Tuning a nanobody against a Desulfurococcaceae thioesterase family protein

The target is a thioesterase family protein from the archaeal family Desulfurococcaceae, and the binder is a nanobody of 124 residues.

Target sequence: MSIQVKVGEECVEEFVVEEKHTASHIGSGTVSVLSTPSMIAFMEKTSLNCVQKYLPPQYTTVGTMVNVRHLKPAPLGGKVVVKSKVVEFDGKRILFEVEALYNNETIGKGLHERYIVDKERFLGKVKAR

Starting nanobody: QVKLEESGGGSVQTGGSLRLTCAASGRTSSIKFVGWFRQAPGKEREFVSGISKKGLITGYADSVKGRFTISRDNAKNTVDLQMNSLKPEDTAIYYCAAMEEIGNWEDPSDYDYWGQGTQVTVSS

Predicted complex (target, then binder):
């Protein structure tokens, strides 16, 4: 069986910036604003969920690349909207265009790549090393 | 609560094409995936192709990959199966099926609704 993913579909999720997401908490900065790693995590989660809800249960996607810029801050307690759009598909490889927004302004954007894998087979390969 | 109706079946020669349509009516907003199955005489139903809500994800059996294309029209609530390069082995009753919760696409028991089927006959 082959699985195909349609180019052009967009998914949207919202996140509230909590202390655990701040640069000061993570140690990646000294101020209580959304950290770059947490913005990336929001982008990955949105991309994962975009495809996962339609995949057969034995499949998932694993992230293989993130290439994004963090352009503007978002404060603790701020609501961040993440958009993830499929822009390329190649058999198992999915390329997403990702964007994070706060107050309708882009605060980060770029590309994220994931691969469709069979969960058990992927875990078996990891353990067999 | 959901009704599925297939159309577009018929007879063609080897190498020909047919386009099947599955029309859904009733409470269709609950449907997350629509699949096409086929059953040849004396055989079990087998998965042919399927498409998710919004059309984001599609799937094909290896035996039809590259020859069949599944698509959907959300405005009409239809799912189409374009069948090209048809072979005598494709002769079967084709069924449309729908599931409300995503399960195993290849397992007929995971589908909640079924159409009555349409005959496709491919002659030598």
């Amino acid at each position: 069986m082959s699985i195909q993913v349609k180019v052009g579909e967009e998914c949207v999720e919202e996140f509230v910036v909590e202390e655990k997401h701040t640069a000061s908490h993570i140690g990646s900065g000294t101020v209580s604003v959304l950290s770059t790693p947490s913005m990336i995590a929001f982008m990955e989660k949105t991309s994962l969920n975009c495809v996962q809800k339609y995949l057969p249960p034995q499949y998932t996607t694993v992230g293989t690349m993130v290439n994004v810029r963090h352009l503007k801050p978002a404060p603790l307690g701020g609501k961040v909207v993440v958009k993830s759009k499929v822009v390329e598909f190649d058999g198992k490889r999915i390329l997403f265009e990702v964007e994070a927004l706060y107050n309708n302004e882009t605060i980060g954007k770029g590309l994220h790549e994931r691969y469709i894998v069979d969960k058990e087979r992927f875990l078996g390969k990891v353990k067999a090393r | 609560q959901v009704k599925l109706e297939e159309s577009g079946g018929g007879s063609v020669q080897t190498g020909g094409s047919l386009r099947l349509t599955c029309a859904a009516s009733g409470r269709t907003s609950s449907i997350k995936f629509v699949g096409w199955f086929r059953q040849a005489p004396g055989k079990e139903r087998e998965f042919v192709s399927g498409i998710s809500k919004k059309g984001l994800i599609t799937g094909y059996a290896d035996s039809v990959k590259g020859r069949f294309t599944i698509s959907r029209d959300n405005a009409k609530n239809t799912v189409d199966l374009q069948m090209n390069s048809l072979k005598p082995e494709d002769t079967a009753i084709y069924y449309c099926a729908a599931m409300e919760e995503i399960g195993n696409w290849e397992d007929p028991s995971d589908y909640d609704y079924w159409g009555q089927g349409t005959q496709v006959t491919v002659s030598s």

The site combines the target's N-terminal stretch, M1 to K6, a strand segment from E9 to C11, and a helix and adjoining loop spanning C50 to P57. The nanobody meets it with its CDR2 and CDR3 loops and some framework residues. Numbering is sequential along each chain and follows no antibody scheme.

All structures and binding effects here are computed, not measured, and may be mistaken. Each candidate makes substitutions in the nanobody and is compared with the baseline, the best design up to that point.

1. Binder T58, in CDR2, forms a backbone-to-backbone hydrogen bond with target Q4. What does T58D do? Prediction: The substitution is very damaging, and the candidate cannot be placed reliably on the target. A backbone bond can still depend on its side chain: threonine suits an extended strand, whereas charged aspartate favors that shape less and may disturb the pairing.

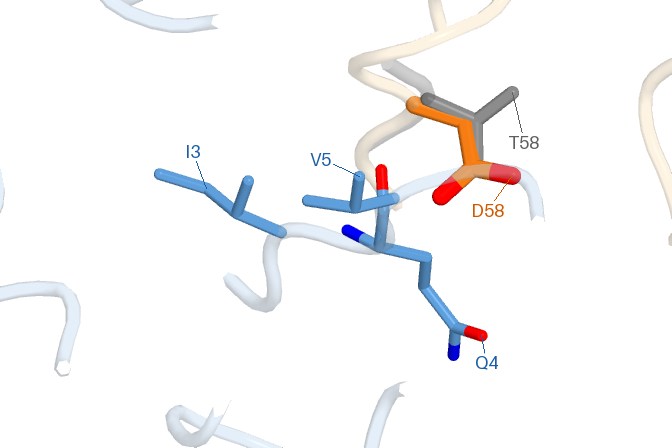
T58D on the baseline pose near target I3, Q4 and V5, with the old side chain gray, the new one orange and target residues blue. In every panel, a dashed line is a polar contact in that particular model; the discussion ignores those that don't recur across predictions.

2. Binder I57, also in CDR2, rests against target V51, Y54 and L55. How does I57H fare? Prediction: The modelled interaction gets much weaker, with no dependable binding arrangement. These target residues form a hydrophobic patch, which a flat, polar imidazole ring probably fits less well than an aliphatic side chain.

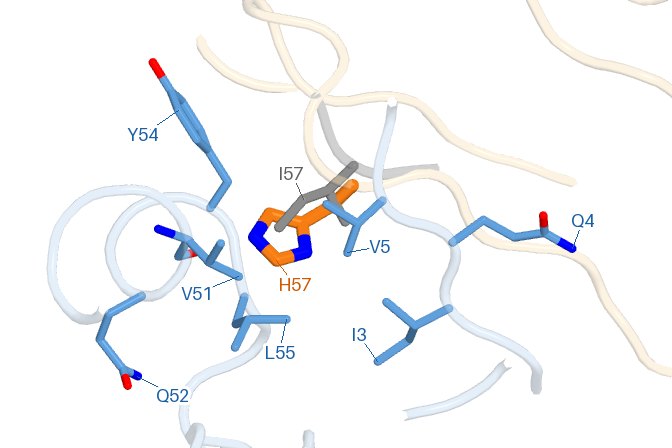
I57H overlaid on the baseline pose, with target V5, V51, Y54 and L55 nearby.

3. Binder I57 covers that patch, while G59 in CDR2 only grazes target S2 and I3. What follows from I57S with G59N? Prediction: Together they are highly damaging and leave the docking uncertain. Serine may leave the patch uncovered, and asparagine may crowd the target's first strand, but this candidate cannot separate the two effects.

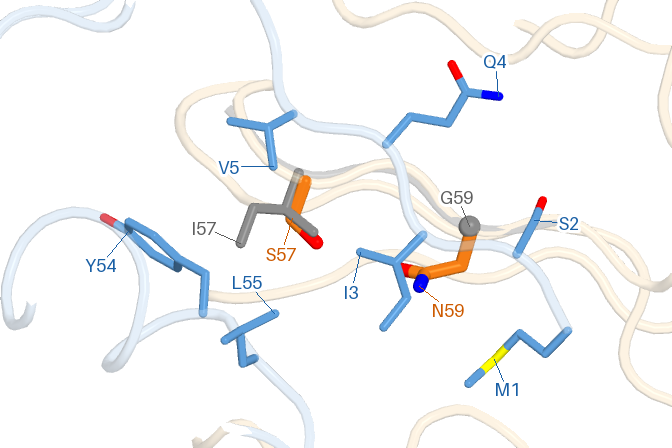
I57S and G59N on the baseline pose, beside target M1 to V5, Y54 and L55.

4. In CDR2, binder K54 lightly brushes target E9 and Y54. Binder L56 shares a backbone hydrogen bond with target K6 and lies against K6, E9, C50 and Y54. What happens with K54R and L56I? Prediction: The modelled interaction gets stronger, and this candidate becomes the baseline. R54 forms a salt bridge with target E9. I56 keeps the backbone bond and the contacts with E9 and Y54, but no longer rests against K6 or C50. Arginine's longer reach is a plausible source of the gain, though neither substitution is tested alone here.

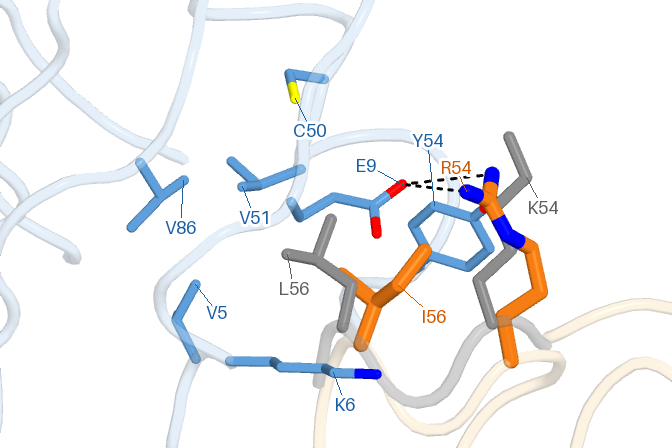
K54R and L56I among target K6, E9, C50 and Y54.

5. Binder S52 in CDR2 sits against target Y54, and G103 in CDR3 skims target P56 and P57. What is the effect of S52N with G103D? Prediction: The pair is damaging, so neither is kept. N52 still meets Y54, and D103 remains at the fringe of the prolines. The contacts do not explain the loss.

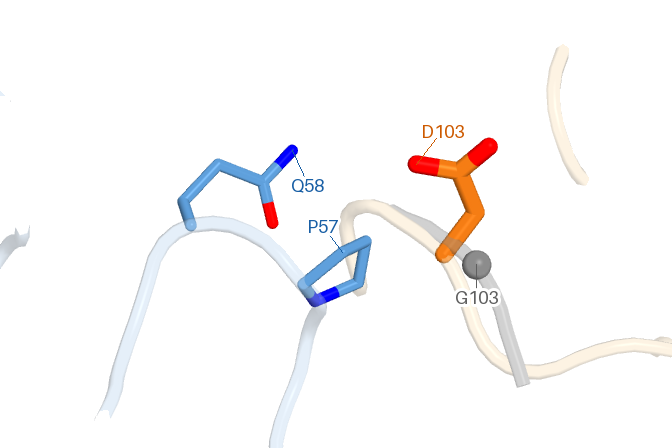
G103D next to target P57 and Q58.

6. Binder R54 holds the salt bridge with target E9. What does R54N bring? Prediction: A much weaker modelled interaction results. N54 hydrogen bonds to the backbone of target C50 and touches target Y54, but the salt bridge disappears and binder I56 loses its contact with that tyrosine. A short, neutral amide apparently cannot stand in for a long, positive side chain.

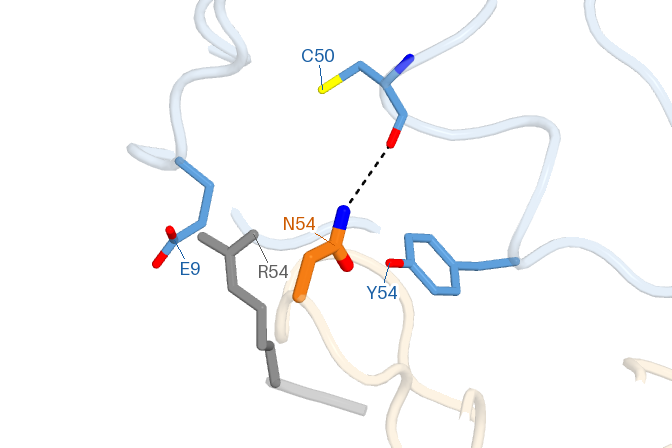
R54N with target E9, C50 and Y54.

7. In the current baseline, binder I57 contacts target Y54 and L55. How does its isomer do, in I57L? Prediction: The substitution is advantageous and joins the baseline. L57 reaches target V5 and V51 as well as Y54 and L55, and binder K53 settles against target Y54. Leucine branches one carbon farther from the backbone, which probably lets it fill the space between the target's strand and helix more fully.

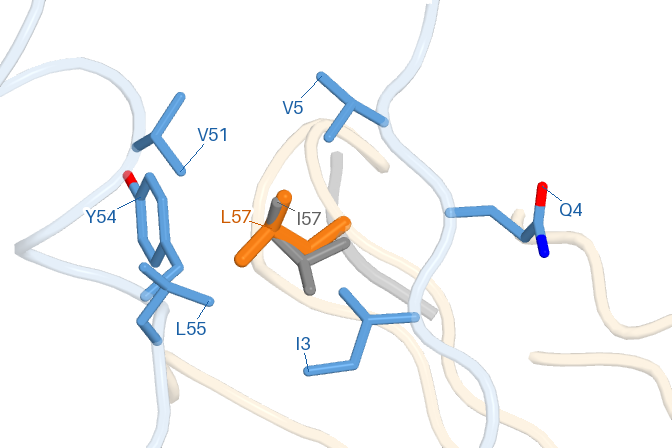
I57L among target V5, V51, Y54 and L55.

8. Binder G103 makes only glancing contact with target P56 and P57. What comes of G103L? Prediction: It is severely damaging, and no trustworthy complex emerges. CDR3 may need glycine's flexibility here, or may have little room for a side chain. Either reading would also fit the setback in the candidate carrying G103D.

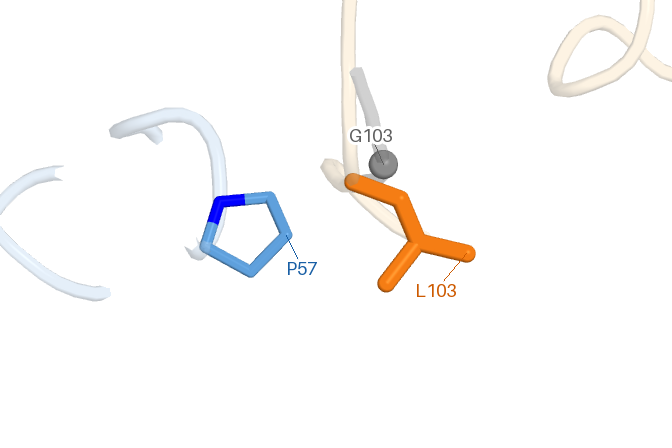
G103L superimposed on the baseline pose near target P57.

9. Binder R54 pairs with target E9 but also lies near the like charge of target K53, and binder T58 bonds to the backbone of target Q4. What do R54I and T58H do together? Prediction: The modelled interaction weakens sharply. I54 hardly reaches E9. H58 keeps the backbone bond and leans on Q4, while binder Y60 loses its own contact with Q4. The missing salt bridge is a likely cost, as with R54N, but histidine may contribute too.

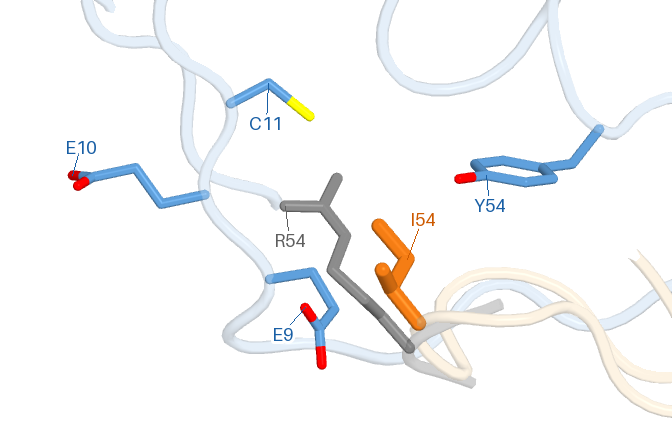
R54I beside target E9, E10, C11 and Y54.

10. Binder L57 nestles among target V5, V51, Y54 and L55. Where does L57Y lead? Prediction: The change is very damaging, leaving the nanobody's position unresolved. Tyrosine's rigid ring and hydroxyl are probably too bulky and polar for this space, echoing the result with histidine.

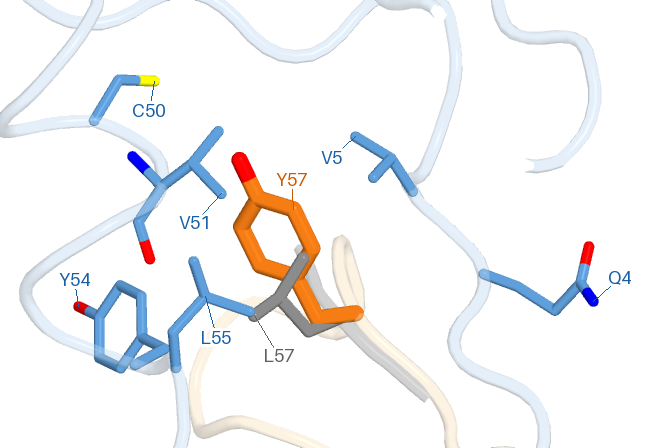
L57Y on the baseline pose, surrounded by target V5, V51, Y54 and L55.

11. Binder I56 bonds to the backbone of target K6 and touches target E9 and Y54. What about I56R? Prediction: The modelled interaction is far weaker, and no credible placement is found. Although acidic E9 is close, so is positive K6, and binder R54 already pairs with the glutamate. This position seems to call for a compact, nonpolar side chain.

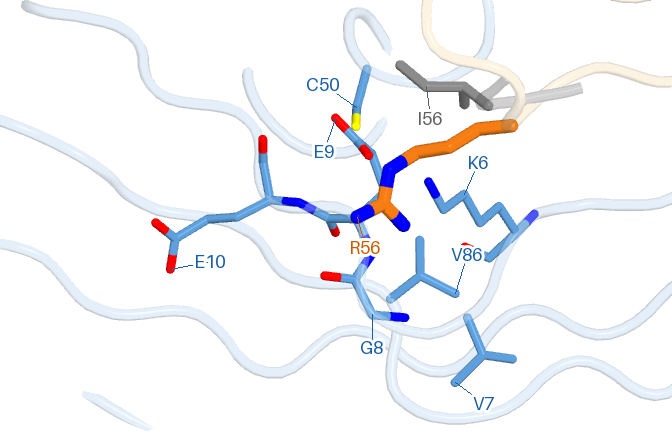
I56R laid onto the baseline pose near target K6, E9, E10 and C50.

12. Binder G59 lies just within reach of target S2 and I3. How does G59S play out? Prediction: Even this small addition is highly damaging, and the model cannot settle on a docking. Binder T58 and Y60 both bond to the target's backbone, so the residue between them may have no space for a side chain.

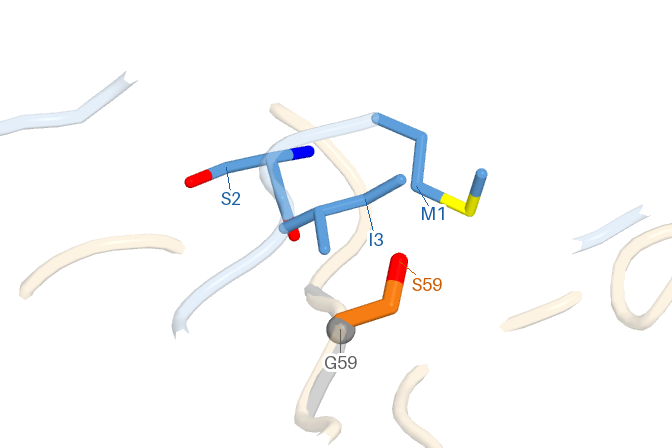
G59S on the baseline pose alongside target M1, S2 and I3.

13. Binder S52 touches target Y54, and binder L57 contacts target V5, V51, Y54 and L55. What results from S52G with L57G? Prediction: The modelled interaction falls off steeply, with no reliable pose. Removing both side chains probably empties the hydrophobic patch and loosens CDR2, though the share of each is unknown.

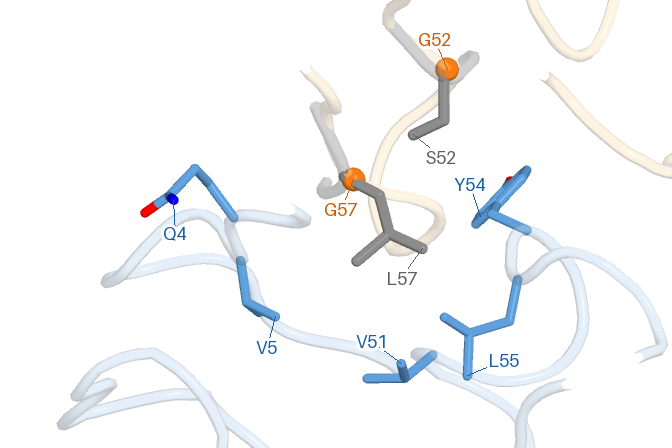
S52G and L57G overlaid on the baseline pose near target V5, V51, Y54 and L55.

14. In CDR2, binder G55 grazes target K6, as G59 does target S2 and I3. How do G55R and G59A fare? Prediction: The combination is very damaging. R55 makes only faint contact with target E9, and A59 meets target M1. These altered contacts suggest a shifted fit. The result agrees with the other replacements of G59, but G55R could also be responsible.

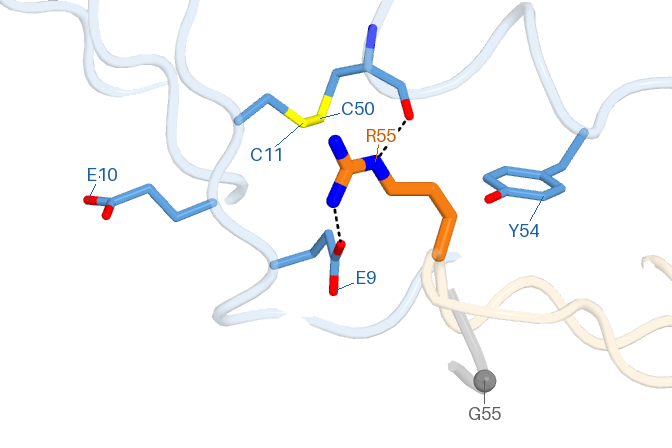
G55R with the baseline binder laid onto the new pose, near target E9, C11, C50 and Y54.

15. Binder I56 has its backbone bond to target K6 and rests against target E9 and Y54. What does I56L, a return to the starting residue, do? Prediction: The modelled interaction gets stronger, giving a new baseline. L56 keeps those contacts and regains target C50, while binder K32 in CDR1 now meets target Y54. Leucine's shape appears to reach the helix better. This also suggests that K54R drove the gain in candidate 4, although position 57 has changed since then.

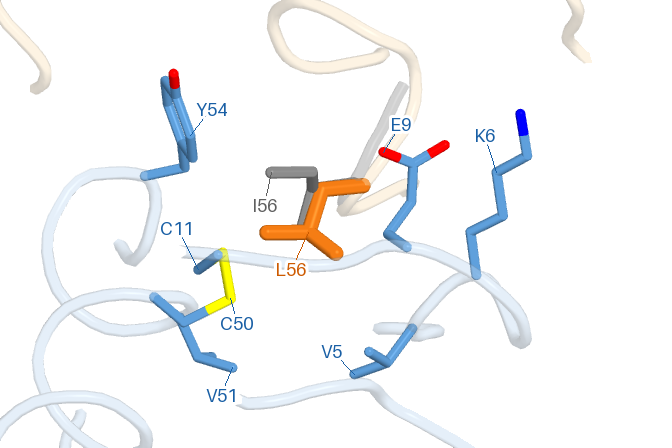
I56L among target K6, E9, C50 and Y54.

16. Binder L57 spans target V5, V51, Y54 and L55. What is the effect of L57A? Prediction: The substitution is strongly damaging. A57 touches only target Y54. Binder K32 and K53 lose that tyrosine, and binder L56 loses target C50. Binder R54 gains a hydrogen bond to target Y54 and binder W105 reaches target L55, but these evidently do not make up for an underfilled hydrophobic patch.

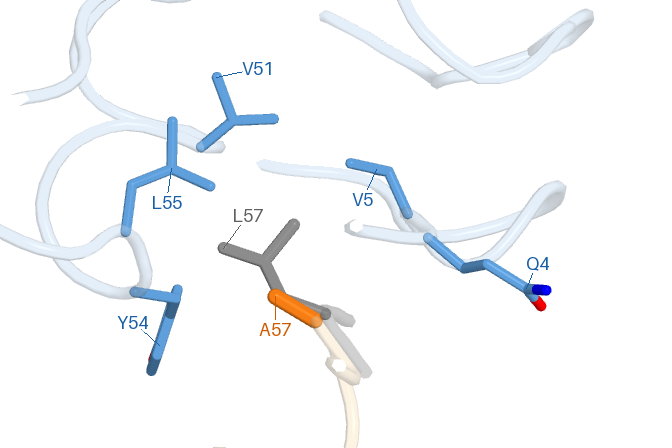
L57A facing target V5, V51, Y54 and L55.

The best design is candidate 15. It differs from the start by K54R and I57L, and its modelled interaction is much stronger, with a confidently predicted interface.

Final nanobody: QVKLEESGGGSVQTGGSLRLTCAASGRTSSIKFVGWFRQAPGKEREFVSGISKRGLLTGYADSVKGRFTISRDNAKNTVDLQMNSLKPEDTAIYYCAAMEEIGNWEDPSDYDYWGQGTQVTVSS

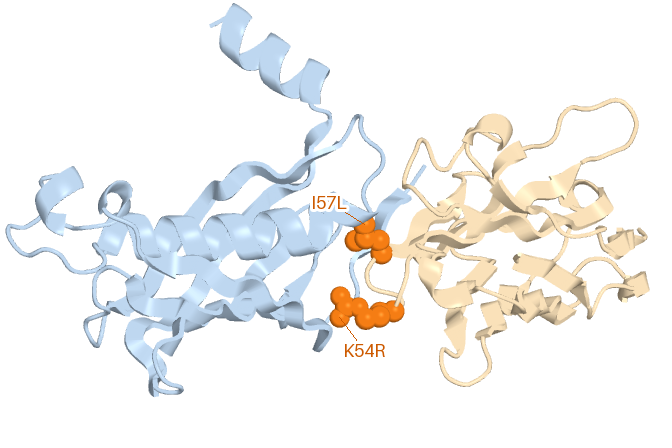
The final complex, with the target pale blue, the binder pale orange and the side chains of K54R and I57L as orange spheres.

For this target, the predictions favor an interface led by CDR2. Binder position 57 does best with leucine, filling the patch of target V5, V51, Y54 and L55. Position 56 also favors leucine, reaching target C50 and Y54, and position 54 favors arginine paired with target E9. Backbone hydrogen bonds from binder L56, T58 and Y60 to target K6, Q4 and S2 align the two chains. Binder K32, S52, K53 and I102 gather around target Y54, while W105 covers target M1, I3 and P56, although none of these is tested alone.

The predictions argue against small, polar or aromatic residues at binder position 57, arginine at 56, aspartate at 58 and loss of the positive charge at 54. They also favor keeping glycine at 59 and 103, where even a residue with little target contact appears hard to replace.